Molecular recognition of a gene transfer agent family protein by a minibinder

The surface covered by the binder is mostly helical, with a short strand along one edge and loops nearby. It presents aromatic and aliphatic side chains, exposed backbone and some charged groups. The target is a gene transfer agent family protein from Pseudomonadota, or possibly one domain of it, and the binder is a helical protein of 93 residues. All structures and outcomes here are model predictions, not experimental results.

Target sequence: MEARHPSRVAIRREVQMASDATTFRTFFGDRERVLKLNPNLAMELERATGTGISTLSKRVFGAQFYYRDLTETIRLGLIGGGETPERAAELIRTYVTDRPLSEVVPLAAGVLSALMLGSKPDEATPDDA

Starting binder sequence: MSSFLAAYLNILYRAIDNVEGLSEEEKESVKKKFKKRFEKGLTKEEIEKLESLISSFFLAVLDDDEEEAMKFLDKLLDFVEETEEEEEEEEEQ

The two are predicted to dock like this:
């Protein structure tokens, strides 16, 4: 058998697909952004909302959410997508505060749906409109 | 398509991908119908009904309740067909 290392492309595709499975890509504020809850941020979200991620998801999708359920999900998702904590807080103040909840809920729901179910977001997100 | 409708389409796609009773071909067909309908836009009242149905569908998928998931998926498809027919009749007049 050849002594060649397995293709780095194949290893990177596998890691990239796993890494992308829980991302939520959306236009937010002034440009397209990626929101993601890595494990540490998911645990921080649990502390901020006082409940587990599964229950939080059921609150948001079941229309039983608290306001902080929405804003913390989006804020921490922004951080996981690459924003600094200071910038993420500013983005919430600028683009979420005072907006109708009908605009806010789908953003939080999107972040949680990606975390809970994953999948191939490229089938669902090429619409950057 | 508005940013929040795009978010709901994304949520729908993830939920559809997790319905075991659909073939890959059926999943593609259903996603295409939702995308086509969402691109035409929805009234405020239609968006409120849509949000409720999408949320119920997603929750059924999370609970691994295939029968309930299919029930709400069917309701979503009926909604799309009903609102699409109304739009087509208005455009032809």
């Amino acid at each position: 058998m050849e002594a060649r290392h397995p293709s780095r492309v194949a290893i990177r595709r596998e890691v990239q697909m796993a890494s992308d499975a829980t991302t939520f890509r959306t236009f937010f504020g002034d440009r397209e952004r990626v929101l993601k809850l890595n494990p540490n941020l998911a645990m921080e979200l649990e502390r901020a909302t006082g409940t587990g991620i599964s229950t939080l998801s059921k609150r948001v999708f079941g229309a039983q959410f608290y306001y902080r359920d929405l804003t913390e999900t989006i804020r921490l998702g922004l951080i996981g997508g690459g924003e600094t904590p200071e910038r993420a807080a500013e983005l919430i103040r600028t683009y979420v505060t005072d907006r109708p909840l009908s605009e806010v809920v789908p953003l939080a729901a999107g972040v949680l749906s990606a975390l809970m179910l994953g999948s191939k977001p490229d089938e669902a997100t090429p619409d950057d409109a | 398509m508005s940013s929040f409708l795009a978010a709901y389409l994304n949520i729908l796609y993830r939920a559809i991908d997790n319905v075991e009773g659909l073939s890959e071909e059926e999943k593609e067909s259903v996603k295409k119908k939702f995308k086509k309908r969402f691109e035409k836009g929805l009234t405020k009242e239609e968006i409120e009904k849509l949000e409720s149905l999408i949320s119920s569908f997603f929750l059924a998928v999370l609970d691994d309740d295939e029968e309930e998931a299919m029930k709400f998926l069917d309701k979503l498809l009926d909604f799309v067909e009903e609102t699409e027919e109304e739009e087509e009749e208005e455009e032809e007049q």

Each design applies edits to the baseline, the best binder so far. Edited residues always belong to the binder.

1. The first design is Ala15→Phe/Ser55→Gly. Ala15, in helix 1, only grazes the target's Leu117, while Ser55, in helix 3, rests on the target's Phe61 and hydrogen-bonds to its backbone. The variant is predicted to perform far worse than the baseline. Phe15 reaches the target's Phe61, Ser113 and Leu117, but Gly55 loses the hydrogen bond and most of its packing. Elsewhere in the binder, Phe4 and Leu62 gain contacts, whereas Asn10 leaves the target's Phe24 and Ile11 leaves its Phe61 and Ser113. The new ring may displace Ile11, though the two edits cannot be separated here.

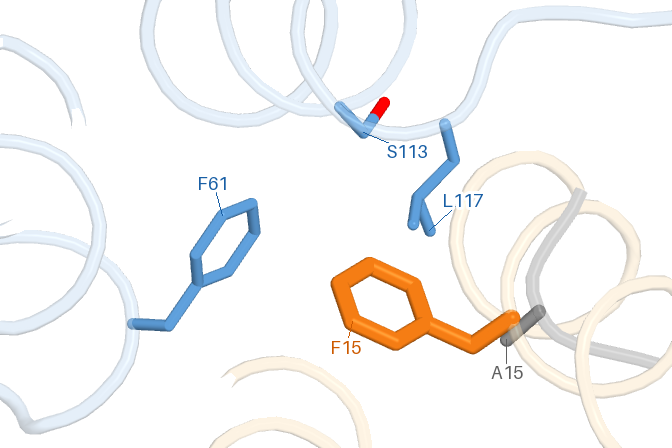
Ala15→Phe beside target Phe61, Ser113 and Leu117, with the old side chain in gray, the new one in orange and the target's residues in blue. In every panel, a dashed line is a polar contact in that particular model; the text counts only contacts that most of the models share.

2. Ile11→Tyr/Asn18→Met alters helix 1. Ile11 nestles among the target's Phe61, Ala109, Gly110 and Ser113, and Asn18 lies against its Leu117. Carrying these edits, the binder is severely impaired in predicted binding. The model finds no reliable placement for it. Tyrosine may be too large for the shallow recess that Ile11 occupies, but a contribution from Met18 cannot be excluded.

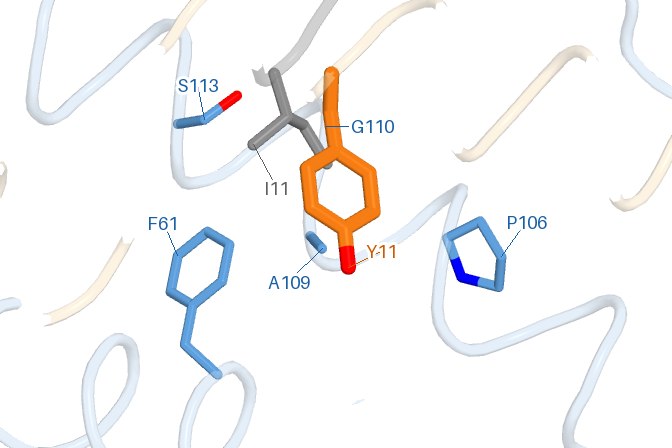
Ile11→Tyr with target Phe61, Pro106, Ala109, Gly110 and Ser113.

3. Ala7→Asp replaces a small helix 1 side chain that touches the target's Pro106. Binding to the target rises, according to the model. Asp7 keeps that contact, adds packing against the target's Phe24 and hydrogen-bonds to its Thr26. A short carboxylate probably suits this spot because it can reach a polar partner on the strand with little added bulk. This design becomes the baseline.

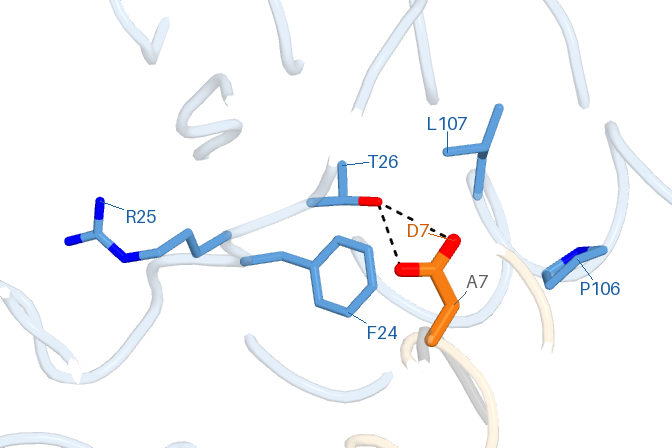
Ala7→Asp with target Phe24, Arg25, Thr26, Pro106 and Leu107.

4. Ser55→Val changes a residue that lies against the target's Phe61, with no steady hydrogen bond in the current baseline's model. Computationally, the variant binds much less favorably than the baseline. Val55 still touches Phe61, so the contacts alone do not explain the loss. Its branched, nonpolar side chain may fit poorly near the target's backbone, and it cannot offer the hydrogen bond that serine makes in the starting design.

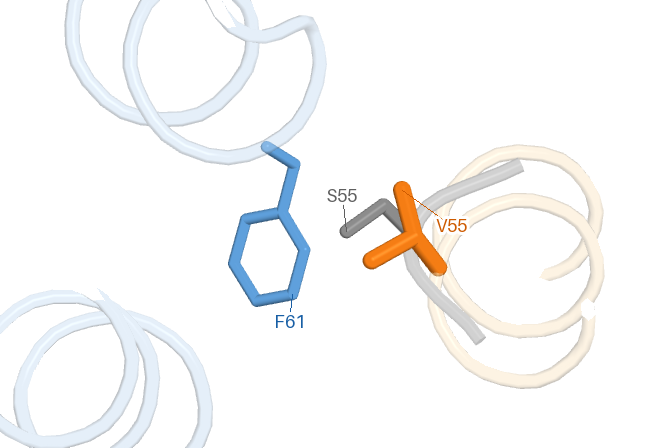
Ser55→Val beside target Phe61.

5. Asp7→Trp/Ile11→Trp edits successive turns of helix 1. Asp7 contacts the target's Phe24, Thr26 and Pro106, and Ile11 fills the recess over its Ala109 and Gly110. In predicted binding, the variant is greatly impaired. No dependable bound arrangement emerges. Two indole rings plausibly hold the helix away from the target, and the carboxylate that pairs with Thr26 is gone as well. The share of each edit is unknown.

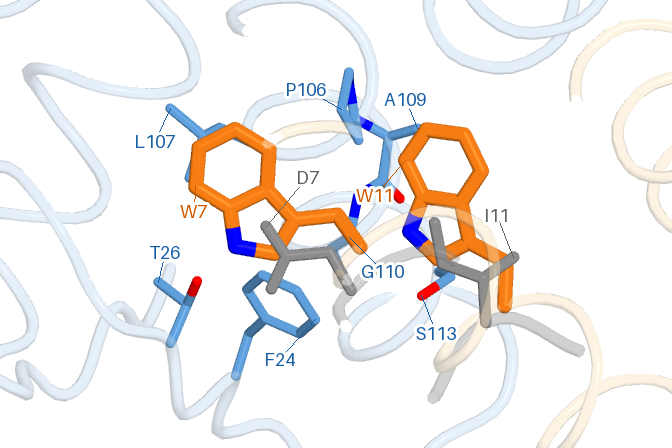
Asp7→Trp/Ile11→Trp, laid onto the earlier design's pose, with target Phe24, Thr26, Pro106, Leu107, Ala109, Gly110 and Ser113.

6. Ser3→Ala removes a hydroxyl at the start of helix 1 that hydrogen-bonds to the backbone of the target's Phe27. Modelled in complex with the target, the variant seems about the same as a binder. Ala3 makes no lasting contact. A hydrogen bond at the rim of an interface competes with water, which may be why this one is dispensable. The baseline keeps Ser3.

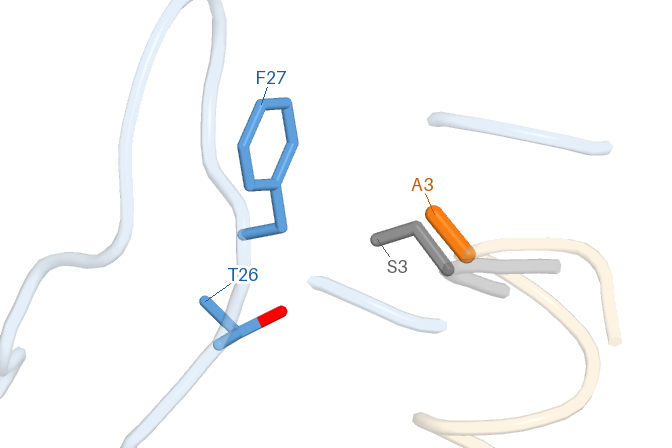
Ser3→Ala near target Thr26 and Phe27.

7. Phe4→Val/Asn18→Lys changes both ends of the contact face of helix 1. Phe4 rests on the target's Pro106, and Asn18 on its Leu117. The variant is predicted to perform better than the baseline. Val4 touches the target's Glu103 as well as Pro106. Lys18 keeps the packing on Leu117 and adds a hydrogen bond to its backbone, although the binder's Leu62 loses touch with that residue. The compact valine may seat more easily, and lysine has the length to lie along a leucine while presenting its amine to a carbonyl. Neither edit can be credited alone, and both join Asp7 in the new baseline.

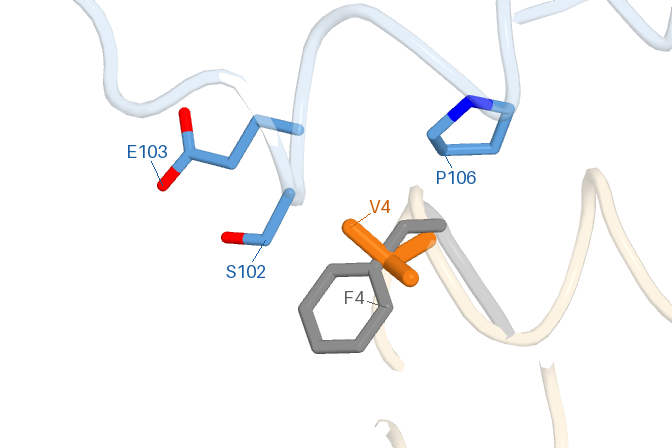
Phe4→Val with target Ser102, Glu103 and Pro106.

8. Ile11→Glu substitutes the residue seated among the target's Phe61, Ala109, Gly110 and Ser113. With this edit, the binder is heavily impaired in predicted binding. The model cannot settle on a complex. Burying a carboxylate in this largely nonpolar recess would strip away its water with no positive charge to compensate. Together with the aromatic variants, this suggests that the site selects for both size and hydrophobicity.

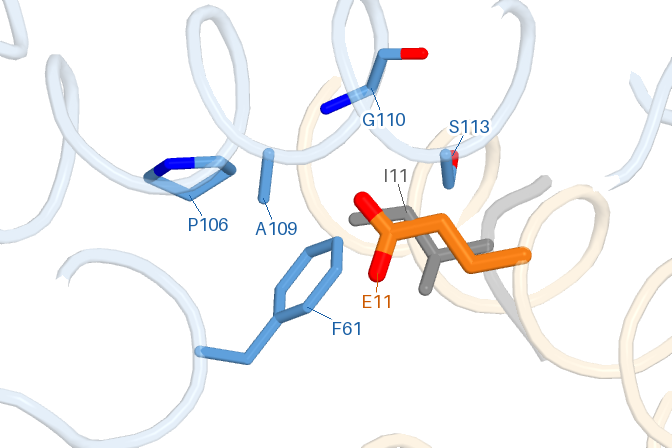
Ile11→Glu with target Phe61, Pro106, Ala109, Gly110 and Ser113.

9. Ala15→Lys lengthens a side chain that makes only glancing contact with the target's Leu117. Modelled binding drops sharply. The binder has no well-defined position on the target. Lysine here, like phenylalanine in design 1, probably needs more room than the interface allows, and its charge would face nonpolar neighbors. A residue with little contact can still matter by being small.

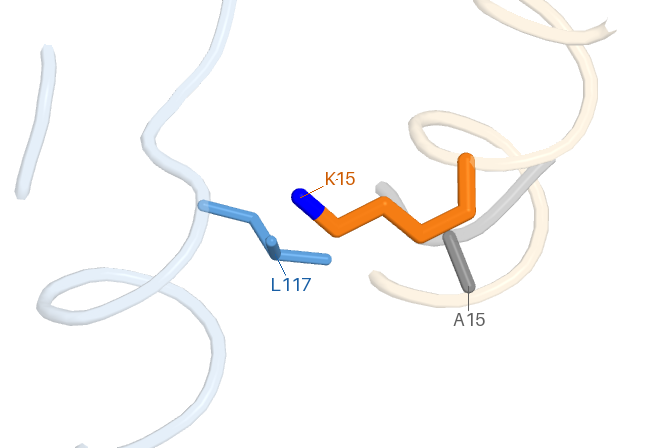
Ala15→Lys, laid onto the earlier design's pose, near target Leu117.

10. Ser55→Asn returns to helix 3, where the serine in this baseline both packs against the target's Phe61 and hydrogen-bonds to its backbone. The computed binding is comparable to that of the baseline. Asn55 preserves both interactions. Set beside the glycine and valine variants, this suggests that the position prefers a small polar side chain able to donate a hydrogen bond. Ser55 stays.

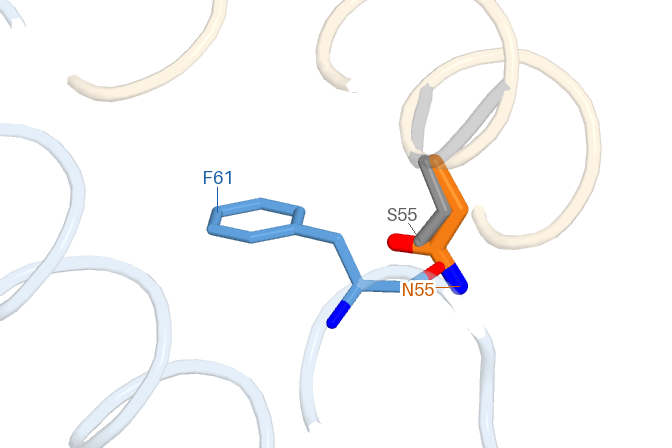
Ser55→Asn beside target Phe61.

11. Asn10→Gln extends a helix 1 amide that leans on the target's Phe24. Predicted binding is essentially unchanged. Gln10 retains the contact and reaches the backbone of the target's Arg25 with a hydrogen bond. The cost of desolvating and ordering a longer side chain may cancel the benefit, and the edit is not kept.

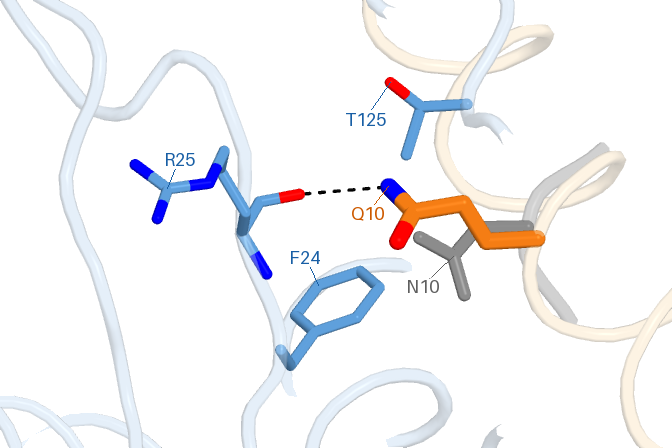
Asn10→Gln with target Phe24, Arg25 and Thr125.

12. Asn10→Gln/Glu82→Ala combines the same edit next to the target's Phe24 with one in helix 4, where Glu82 has no persistent target contact. In the model, the variant seems no different from the baseline as a binder. Gln10 again packs on Phe24 and bonds to the backbone of Arg25, while Ala82 stays clear of the target. Comparison with design 11 suggests that removing this charge matters little. Neither edit is carried forward.

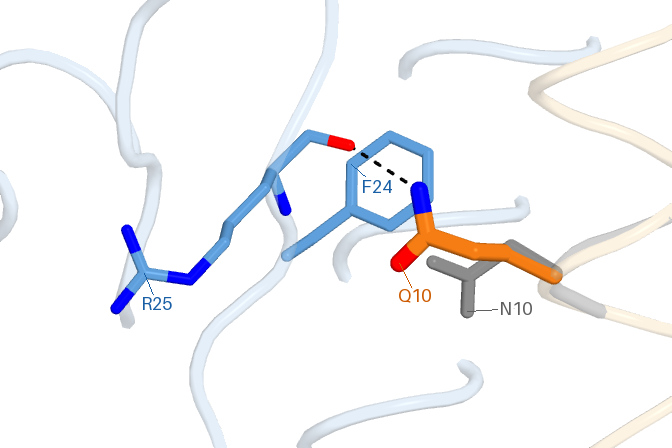
Asn10→Gln with target Phe24 and Arg25.

13. Ser3→Met/Asp7→Phe replaces two polar residues facing the target's strand. Ser3 bonds to the backbone of the target's Phe27, and Asp7 bonds to its Thr26 while touching Phe24 and Pro106. The variant is predicted to perform far worse than the baseline. No trustworthy complex is obtained. Since design 6 tolerates losing the Ser3 hydrogen bond, the likelier causes are the loss of Asp7 or the added bulk at either position.

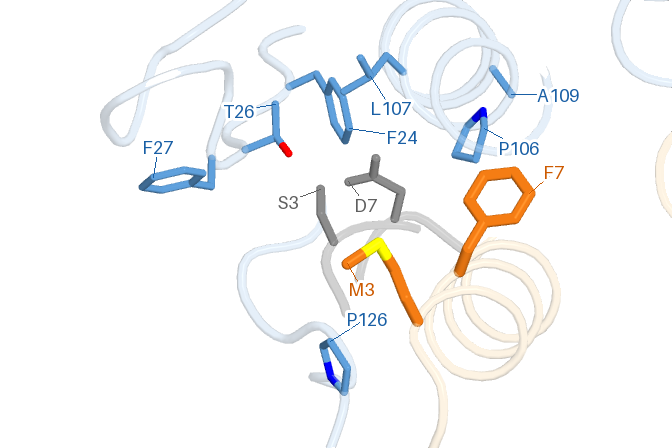
Ser3→Met/Asp7→Phe with target Phe24, Thr26, Phe27, Pro106, Leu107 and Ala109.

14. Ser3→Pro/Glu28→Lys edits the serine bonded to the backbone of the target's Phe27 and a helix 2 glutamate with no stable target contact. Carrying these edits, the binder is about unchanged in predicted binding. Pro3 lies against Phe27 in place of the hydrogen bond, Lys28 remains off the interface, and the binder's Tyr13 picks up a contact with the target's Thr125. Proline is often accommodated in the first turn of a helix, which may explain its tolerance here. The baseline stands.

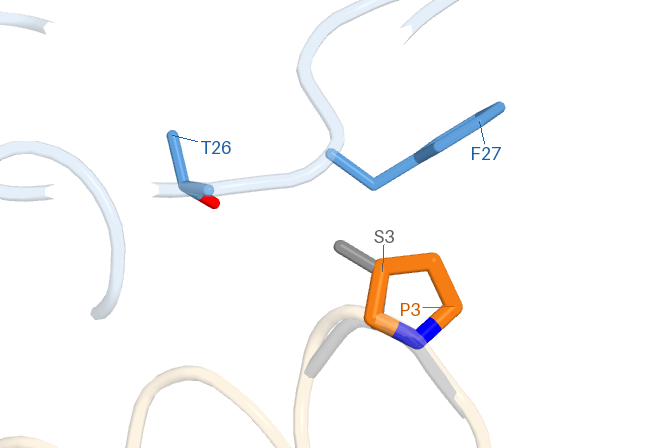
Ser3→Pro near target Thr26 and Phe27.

15. Asp63→Glu lengthens the helix 3 residue that forms a salt bridge with the target's Lys58. Binding holds roughly steady in the model. Glu63 only brushes the lysine, so the salt bridge appears to contribute little, as is common for exposed ion pairs. Asp63 is retained.

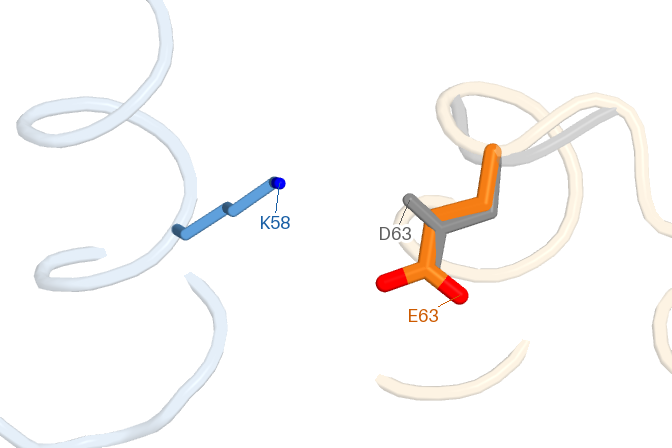
Asp63→Glu near target Lys58.

16. Lys35→Arg exchanges basic residues at a helix 2 position with no sustained target contact. Computationally, the variant binds comparably to the baseline. Arg35 likewise finds no steady partner, as might be expected of a conservative edit outside the interface, and it is not adopted.

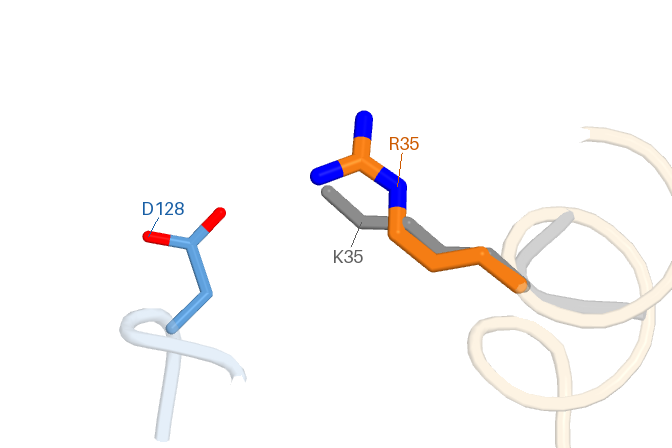
Lys35→Arg with target Asp128.

The best binder overall is design 7, which carries Phe4→Val/Ala7→Asp/Asn18→Lys and is predicted to bind far better than the starting design. Its interface is modelled with confidence and includes a salt bridge from the unedited binder residue Glu24 to the target's Lys120.

Final binder sequence: MSSVLADYLNILYRAIDKVEGLSEEEKESVKKKFKKRFEKGLTKEEIEKLESLISSFFLAVLDDDEEEAMKFLDKLLDFVEETEEEEEEEEEQ

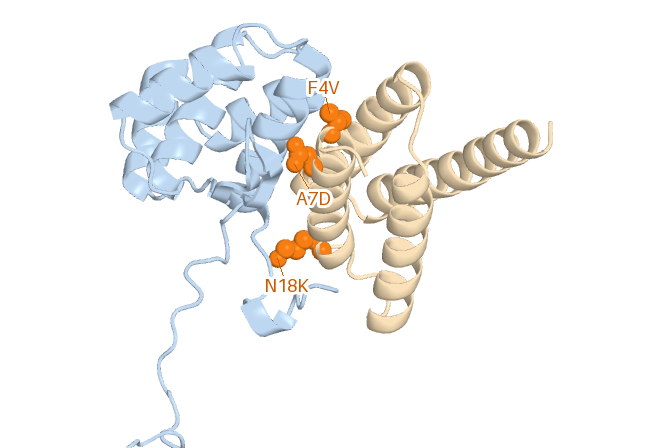
The whole final complex, with the target in pale blue, the binder in pale orange and the side chains that differ from the start as orange spheres.

Against this target, the predictions favor a close-fitting hydrophobic center bordered by polar contacts. In binder helix 1, they favor isoleucine at position 11, over the target's Ala109 and Gly110, and a small alanine at 15. Position 7 does best with aspartate, which reaches the target's Thr26. Valine at 4 and lysine at 18 are favored as a pair, the lysine engaging the backbone of the target's Leu117. In helix 3, position 55 suits serine or asparagine, either of which can bond to the backbone of the target's Phe61.

Other binder residues carry much of the modelled interface but are never edited, so their preferences are untested. Arg14 bonds to the backbone of the target's Thr23 and Gly118, and Tyr8 rests on its Pro106. The binder's Phe58, Leu59, Val61 and Leu62 cover the patch formed by the target's Phe61, Met116 and Leu117. Binder positions 3, 10 and 63 accept modest changes without predicted gain. The predictions disfavor a charged side chain at 11 or 15 and valine at 55. Every design with an aromatic ring at 7, 11 or 15 is also predicted to bind far worse, although each includes a second edit.